# A minibinder against a Leptospira N-acetyltransferase

Target, N-acetyltransferase from Leptospira: MKIKLTPFTERDIERILSWTKTAEFLLIWSGPVYKFKTLKEQLKCDLEFAEKNQKRFKMFSVIDSENLTLVGHAQVTIDSQNDSAHISRILIGDESMRGQGIGLQIIKSLLEIIFQKLQLHRATLNVYDFNLSAIKCYESAGFKAEGHLKENNKYLDRYWSTIPMAILRSEYLKV

Starting binder: MSFFNRHEQQYFAWHYLYRQKKKNGGFPDLGAAERAFVREFSKVFPEVSEEDIRALFKKSIKEV

Modelled complex:
């Protein structure tokens, strides 16, 4: 499957809701900022903010380029003062779509936007340390770990750890 | 640390305040808005000082 990124639109919200069936899945995907009971309203407001503030925040739909169906989502927060972008909330819709190289295509497309189109200096993301396939995917794209935040997230009676990862524009462009 | 991630803190501030602005038709009581922001922000980022949270509020409310 070959993908492309397009701006997220209000029509895409219902499809995101269909993939986010549990509070646990939502926490893994989004971190602690989206609430399961208000997800639809939060996505609507986030989209309105992104549309009015494209220099600060971007929301992307991931589209199968052959049949134009929505297969995923991604977000980018921009710190223009430090020429930095943070990639967040990467979602590949159905489980059947995973393991087909879609994650690497999403990341490579986001890095093109960040480093070539926006010409920023640094790209970052966070990943749970148990998500070994995502970590390998991000390493394949040139990200390197910058730490390990031990048990910094709580869900029910469990504590989860995150790994901050980064890549510089000079590393992306590599001579 | 994930709770010290400046991008996620800024994301929270913009999106929380934008939602409150939409819900209330603006910010009719800035003192109450700031108190609610400090309370809700602290639930997500408990290690951030109240002084830093209030500074982020004052910056971010001008941006939404």
């Amino acid at each position: 499957m070959k993908i492309k990124l397009t701006p997220f639109t209000e029509r895409d919200i219902e499809r995101i809701l269909s993939w986010t069936k549990t509070a646990e899945f939502l926490l893994i995907w989004s971190g602690p900022v989206y609430k399961f009971k208000t997800l639809k309203e939060q996505l609507k407001c986030d989209l309105e903010f992104a549309e009015k503030n494209q220099k600060r925040f971007k929301m992307f739909s991931v589209i199968d380029s052959e049949n134009l169906t929505l297969v995923g989502h991604a977000q980018v927060t921009i710190d223009s003062q430090n020429d930095s972008a943070h990639i967040s909330r990467i979602l590949i819709g159905d489980e059947s779509m995973r393991g087909q190289g879609i994650g690497l295509q999403i990341i490579k497309s986001l890095l093109e936007i960040i480093f070539q189109k926006l010409q920023l200096h640094r790209a970052t993301l966070n990943v749970y340390d148990f998500n070994l396939s995502a970590i390998k995917c991000y390493e394949s794209a040139g990200f390197k770990a910058e730490g390990h935040l031990k048990e910094n997230n709580k869900y029910l009676d469990r504590y989860w750890s995150t790994i901050p990862m980064a890549i510089l524009r000079s590393e992306y462009l590599k001579v | 640390m994930s709770f010290f991630n400046r991008h996620e803190q800024q994301y929270f501030a913009w999106h929380y305040l934008y939602r409150q602005k939409k819900k209330n038709g603006g910010f009719p009581d800035l003192g109450a808005a700031e108190r609610a922001f400090v309370r809700e922000f602290s639930k997500v980022f408990p290690e951030v000082s109240e002084e830093d949270i209030r500074a982020l509020f004052k910056k971010s409310i001008k941006e939404v």

All structures and outcomes described here are model predictions, and none was measured by experiment.

## The first helix and the chain ends

The first step, N5S/W14K/Y18V, was predicted to destabilize the complex severely, and the starting design remained the incumbent. On the binder's first helix, W14 had rested against target F49, R56 and T77, while Y18 had covered target C45, E48 and F49 and hydrogen-bonded to K52. Binder N5 had only grazed the surface. The variant could not be placed reliably; losing two broad aromatic faces is a plausible cause, though no mutation was isolated.

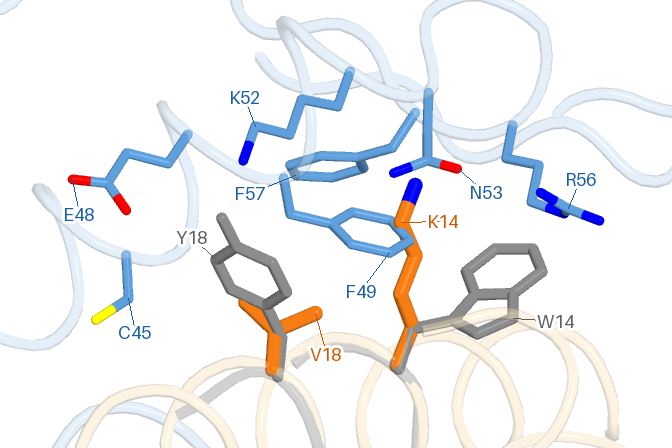
Y18V and W14K, with the variant laid onto the earlier pose, showing old side chains in gray, new ones in orange and target residues including E48, F49, K52 and R56 in blue. These views use one predicted model apiece and draw its polar contacts as dashes; a bond that most other predictions lack is treated as absent in the text.

M1L/V64L left the modelled interaction essentially unchanged and was not kept. Binder L1 reached target N126 and made backbone hydrogen bonds to Y128 and N153, where methionine had found no lasting partner. At the other terminus, leucine brushed target F49 as valine had. The added contacts brought no evident benefit.

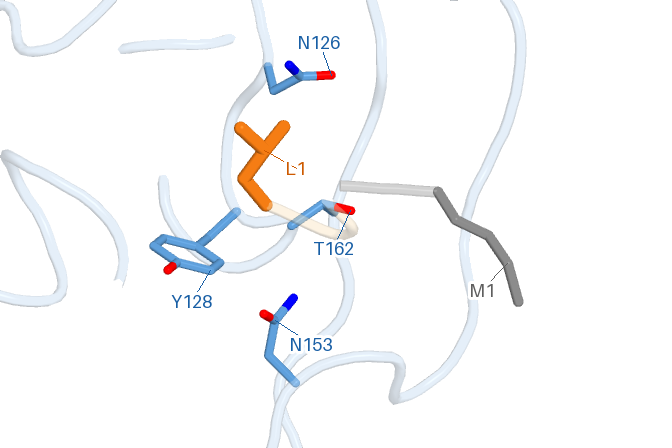
M1L near target N126, Y128 and N153, with the old binder laid onto the new pose.

With M1R/E8D, predicted stability again held level, and the incumbent stayed. Binder R1 found no steady contact. Aspartate, one methylene shorter than glutamate, gave up the salt bridge from binder position 8 to target R89, and binder V44 lost touch with target P32. That bridge therefore appeared dispensable in this setting.

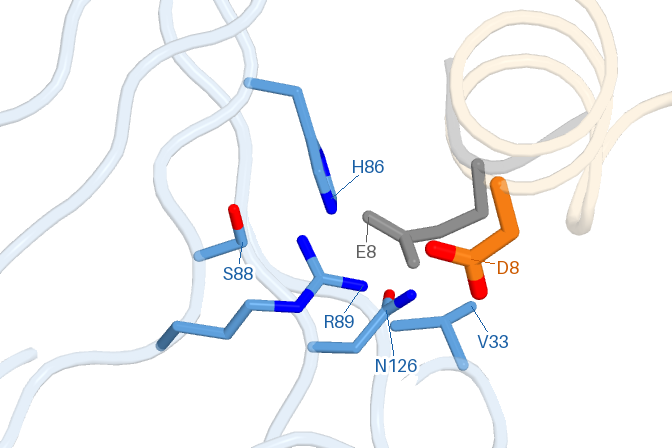
E8D beside target H86, R89 and N126.

## The patch around target C45 and the interface edges

S2N/R19W made the modelled interaction much stronger and became the incumbent. Binder position 2 had no steady contact before or after. On the first helix, R19 had touched target C45 and paired with D46; W19 gave up that salt bridge and lay across target E41, Q42 and C45. Binder H15 also exchanged target F49 and F57 for V33 and Y34 and gained a hydrogen bond to Q42. The broad indole and the reseated histidine probably both helped.

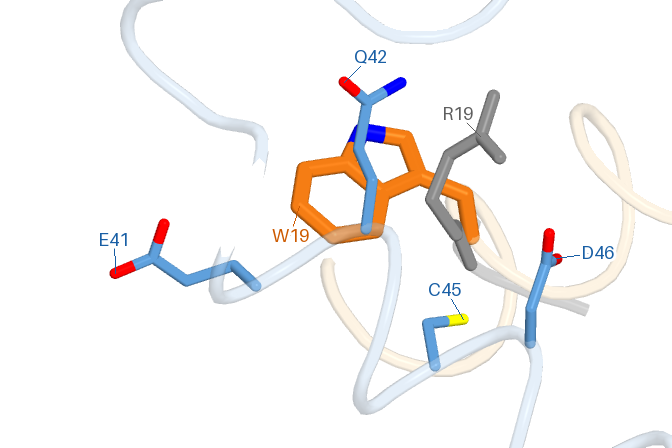
R19W with target E41, Q42, C45 and D46.

F4Y/F12I/V64K was predicted to destabilize the complex greatly and was discarded. In the incumbent, binder F4 had nestled against target L149 and P164, F12 had skimmed target V33, and V64 had leaned on target F49. The mutations brought a hydroxyl, a smaller branched side chain and a charge to these nonpolar contacts. With no dependable pose for the variant, the harmful change could not be identified.

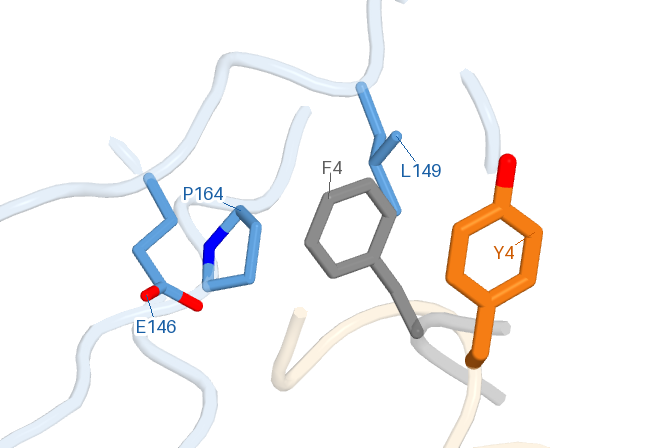
F4Y near target E146, L149 and P164, with the variant laid onto the earlier pose.

After W19R/E51K the modelled interaction was far weaker, so the incumbent stood. Binder R19 retained only target C45 and formed no salt bridge. Binder H15 lost target V33 and Y34, and binder E63 lost its bridge to target R56, although binder R6 gained one to target D79. K51, on the binder's third helix, made no steady contact, but an indirect effect of its charge reversal could not be excluded.

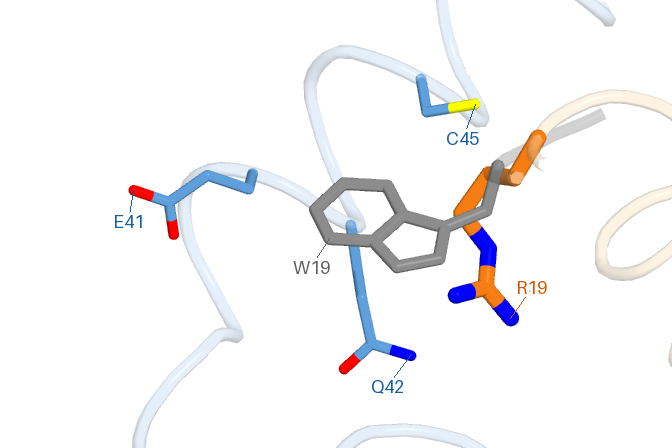
W19R facing target E41, Q42 and C45.

## The target helix from D46 to K52

A large predicted destabilization followed H15S/Y18L/E63D, which was not adopted. Binder S15 preserved the hydrogen bond to target D46 but lost histidine's contacts with V33, Y34 and Q42. Binder L18 held only target F49, giving up C45, E48 and the bond to K52. Since binder D63 still paired with target R56, the reduced coverage by the first helix seemed the likelier cause.

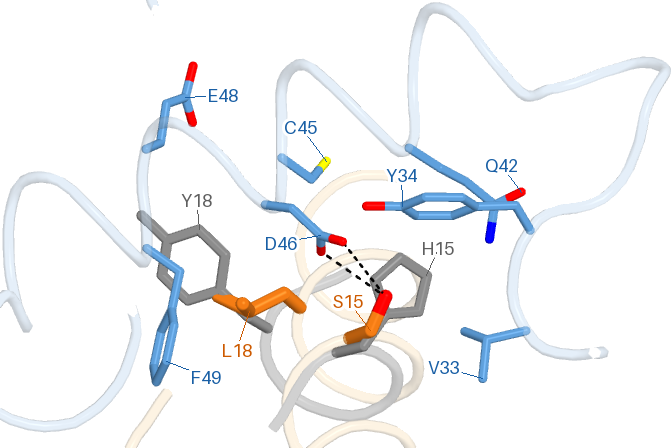
H15S and Y18L among target V33, Y34, Q42, D46, E48 and F49.

F4Y/Y18R/E63R also weakened the modelled interaction sharply, leaving the incumbent in place. Binder Y4 kept the contacts with target L149 and P164. Binder R18 formed a salt bridge with target E48 but came close to the positive K52, and binder R63 faced target R56 where glutamate had supplied an opposite charge. Repulsion at these sites may have outweighed the new pairing.

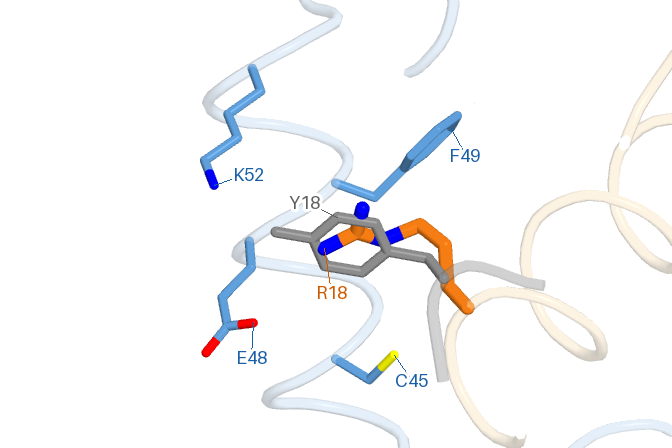
Y18R with target C45, E48, F49 and K52.

The next step, F4Y/H15D/K22Y, was predicted to destabilize the complex heavily and was dropped. No trustworthy pose emerged. Judging from the incumbent, aspartate at binder position 15 would put a negative charge beside target D46, and tyrosine at 22 would remove the salt bridge to target E48. Both seemed poorly suited to this acidic stretch, while the share of F4Y remained unknown.

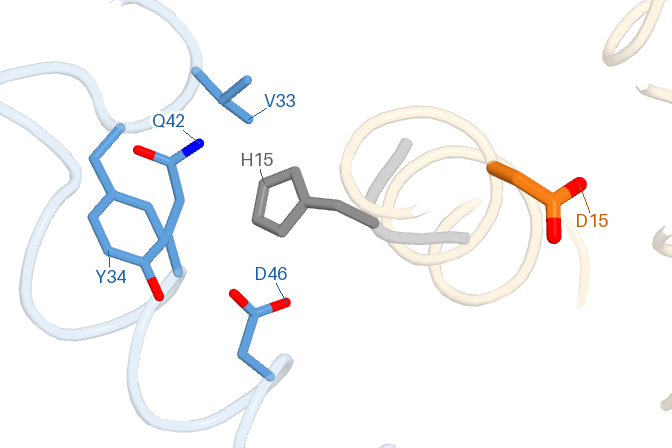
H15D near target V33, Y34, Q42 and D46, with the variant laid onto the earlier pose.

## The target loop at P32 and the pocket beside it

F3Y/Y11F/W19R was predicted to stabilize the complex, and all three mutations passed into the incumbent. Binder F11, midway along the first helix, lost tyrosine's hydrogen bond to target D46 but stayed against V33, D46, F57 and R89 and added packing with Y34. Binder R19 now formed a salt bridge with target E41 while lying along Q42 and C45, and binder Y3 had no steady partner. The pocket may suit a ring without a hydroxyl, and arginine was more fully engaged than after W19R/E51K, but these contributions were not separated.

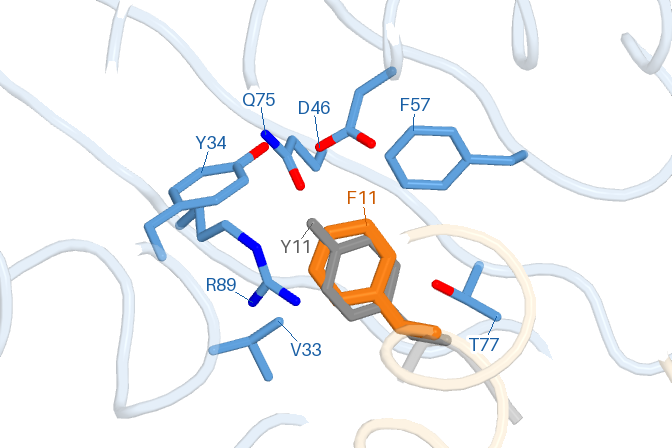
Y11F among target V33, Y34, D46, F57 and R89.

The modelled interaction grew stronger with V44I/E47A, which became the incumbent. On the binder's second helix, I44 met target P32 just as valine had, and loop position 47 had no steady contact in either form. An extra carbon may fit the proline ring more closely, but the unchanged contacts did not explain the gain.

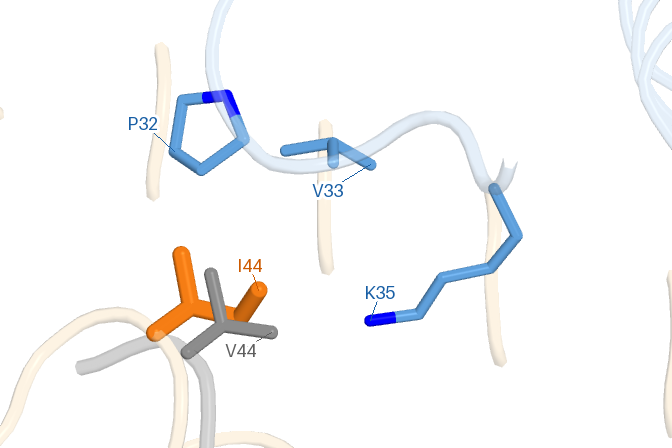
V44I beside target P32, V33 and K35.

H7F/F11W/R19Y made little difference to predicted stability and was not carried forward. Binder F7 spread from target H86 onto T77, D79, S84 and A85. Binder W11 stayed in the pocket but lost target D46, and binder Y19 covered target E41, Q42 and C45 without the salt bridge. A gain at position 7 may have offset losses at the others.

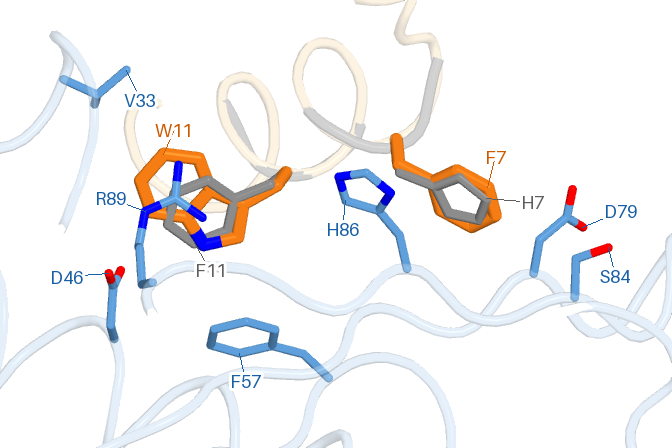
F11W and H7F with target V33, F57, D79, S84, H86 and R89.

F11P/R19W was rejected, as the modelled interaction became far weaker. Binder P11 touched only target T77, abandoning the pocket, and binder E8 lost its bridge to target R89. Proline also lacks the amide hydrogen needed within a helix. Because binder W19 made the same contacts as in an earlier incumbent, proline was the more probable cause.

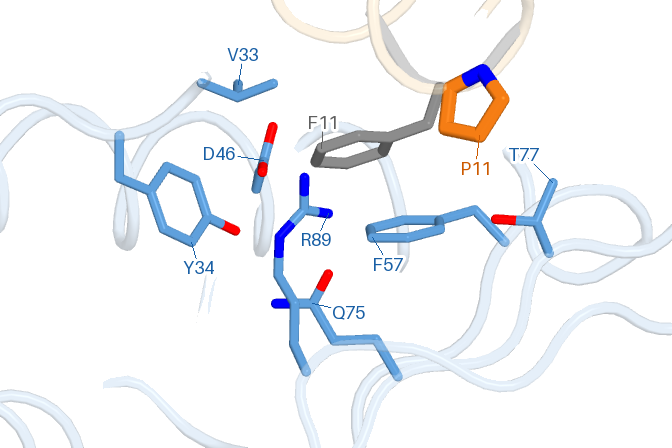
F11P with target V33, Y34, F57, T77 and R89.

Predicted stability fell steeply with F11I/R19M/K22R, and the incumbent was retained. Binder I11, like proline, reached only target T77, suggesting that hydrophobicity without a ring's length and flatness was insufficient. Binder M19 kept target Q42 and C45 but lost the bridge to E41. Binder R22 paired with both target E41 and E48, which did not rescue the combination.

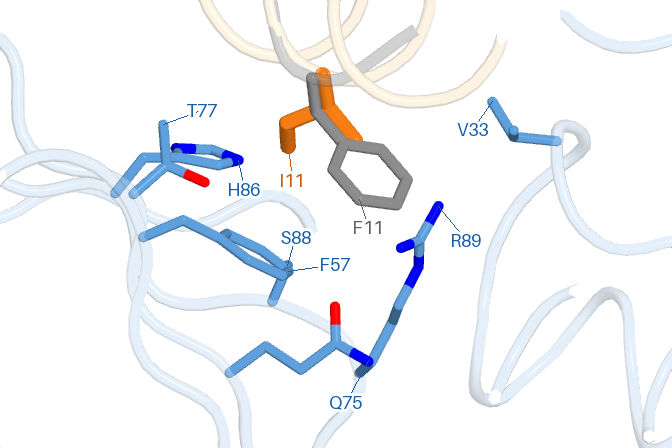
F11I near target V33, F57, T77 and R89.

F11W/R19W weakened the modelled interaction, though less drastically, and was set aside. Binder W11 again lost target D46, while binder W19 extended to target T38 but could not form the E41 salt bridge. Larger rings thus offered no advantage together. The contrast with H7F/F11W/R19Y hinted at some value in binder F7, although position 19 differed too.

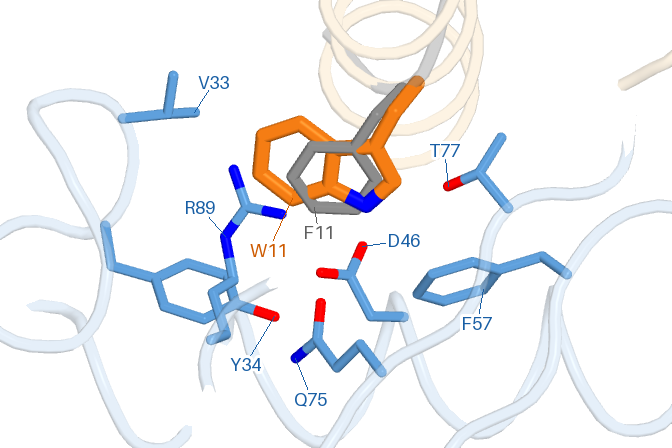
F11W among target V33, Y34, D46, F57 and R89.

F11Y/R19E was predicted to destabilize the complex strongly and was not kept. Binder Y11 recovered its hydrogen bond to target D46 but lost the packing with Y34. Binder E19 made only glancing contact with target Q42, plausibly because the nearby target E41 and D46 repelled it. As earlier incumbents had carried Y11, the charge reversal probably accounted for much of the loss.

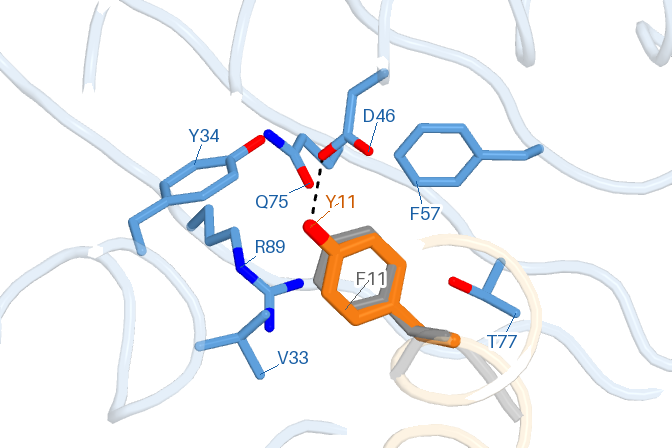
F11Y with target V33, Y34, D46, F57 and R89.

## The surfaces at target R89, R56 and F49

With E8F/E63M the modelled interaction became much weaker, and the incumbent held. The mutations removed the binder's acidic partners for target R89 and R56, and the variant's position was uncertain. Since M1R/E8D had lost the R89 bridge without evident cost, phenylalanine's bulk, the absence of negative charge or the change at 63 offered better explanations than that bridge alone.

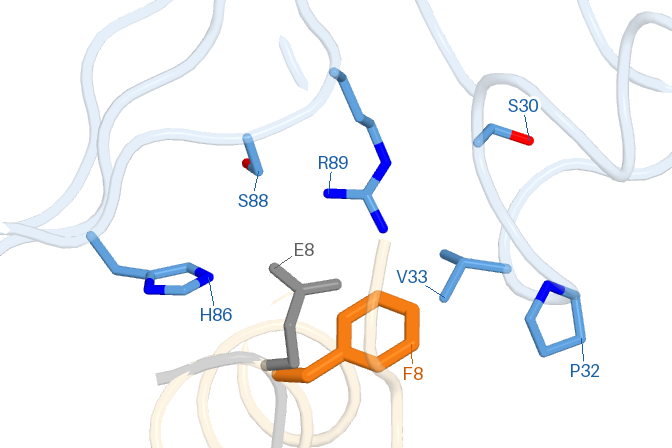
E8F near target V33, H86, S88 and R89.

W14Q/Y18M produced a large predicted destabilization and was discarded. Flexible side chains replaced the binder rings that had both lain against target F49, and no reliable pose was found. The result echoed N5S/W14K/Y18V and supported a role for the aromatic pair, without showing which member mattered more.

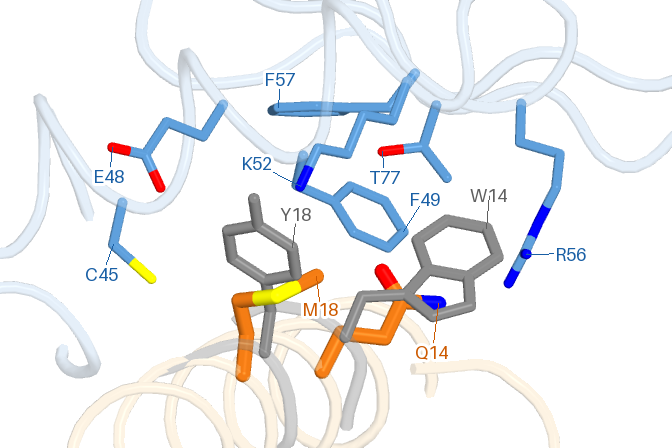
Y18M and W14Q with target C45, E48, F49, K52, R56 and T77.

## The whole interface

The best design was the incumbent established by V44I/E47A. It carried S2N/F3Y/Y11F/V44I/E47A relative to the start, with position 19 back at arginine. Its modelled interaction was far stronger than that of the starting design, and its interface was predicted with confidence.

Final binder: MNYFNRHEQQFFAWHYLYRQKKKNGGFPDLGAAERAFVREFSKIFPAVSEEDIRALFKKSIKEV

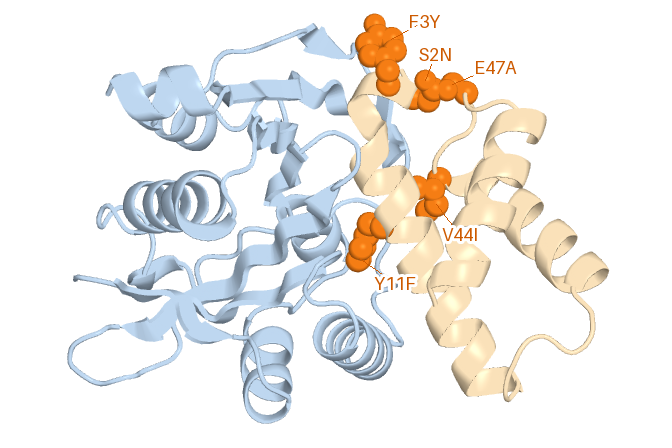
The final complex, with the target in pale blue, the binder in pale orange and side chains that differ from the start as orange spheres.

The predictions favored a binder whose first helix presents a largely aromatic face. They preferred phenylalanine at 11, in the pocket of target V33, Y34, D46, F57 and R89, with binder W14 and Y18 around target F49 and binder H15 hydrogen-bonded to target Q42 and D46. Binder position 19 did best when it spanned target E41, Q42 and C45, as tryptophan in one background and as salt-bridged arginine in another.

Around this core, the favored design matched binder K22 to target E48 and binder E8 and E63 to target R89 and R56, respectively. Nonpolar support came from binder F4 on target L149 and P164, and from binder I44 on target P32. The predictions disfavored combinations that removed the rings at binder positions 11, 14, 15 or 18, put an acid at 15 or 19, or brought arginine near target K52 and R56. Because every step combined mutations, each preference for a single residue remains an inference.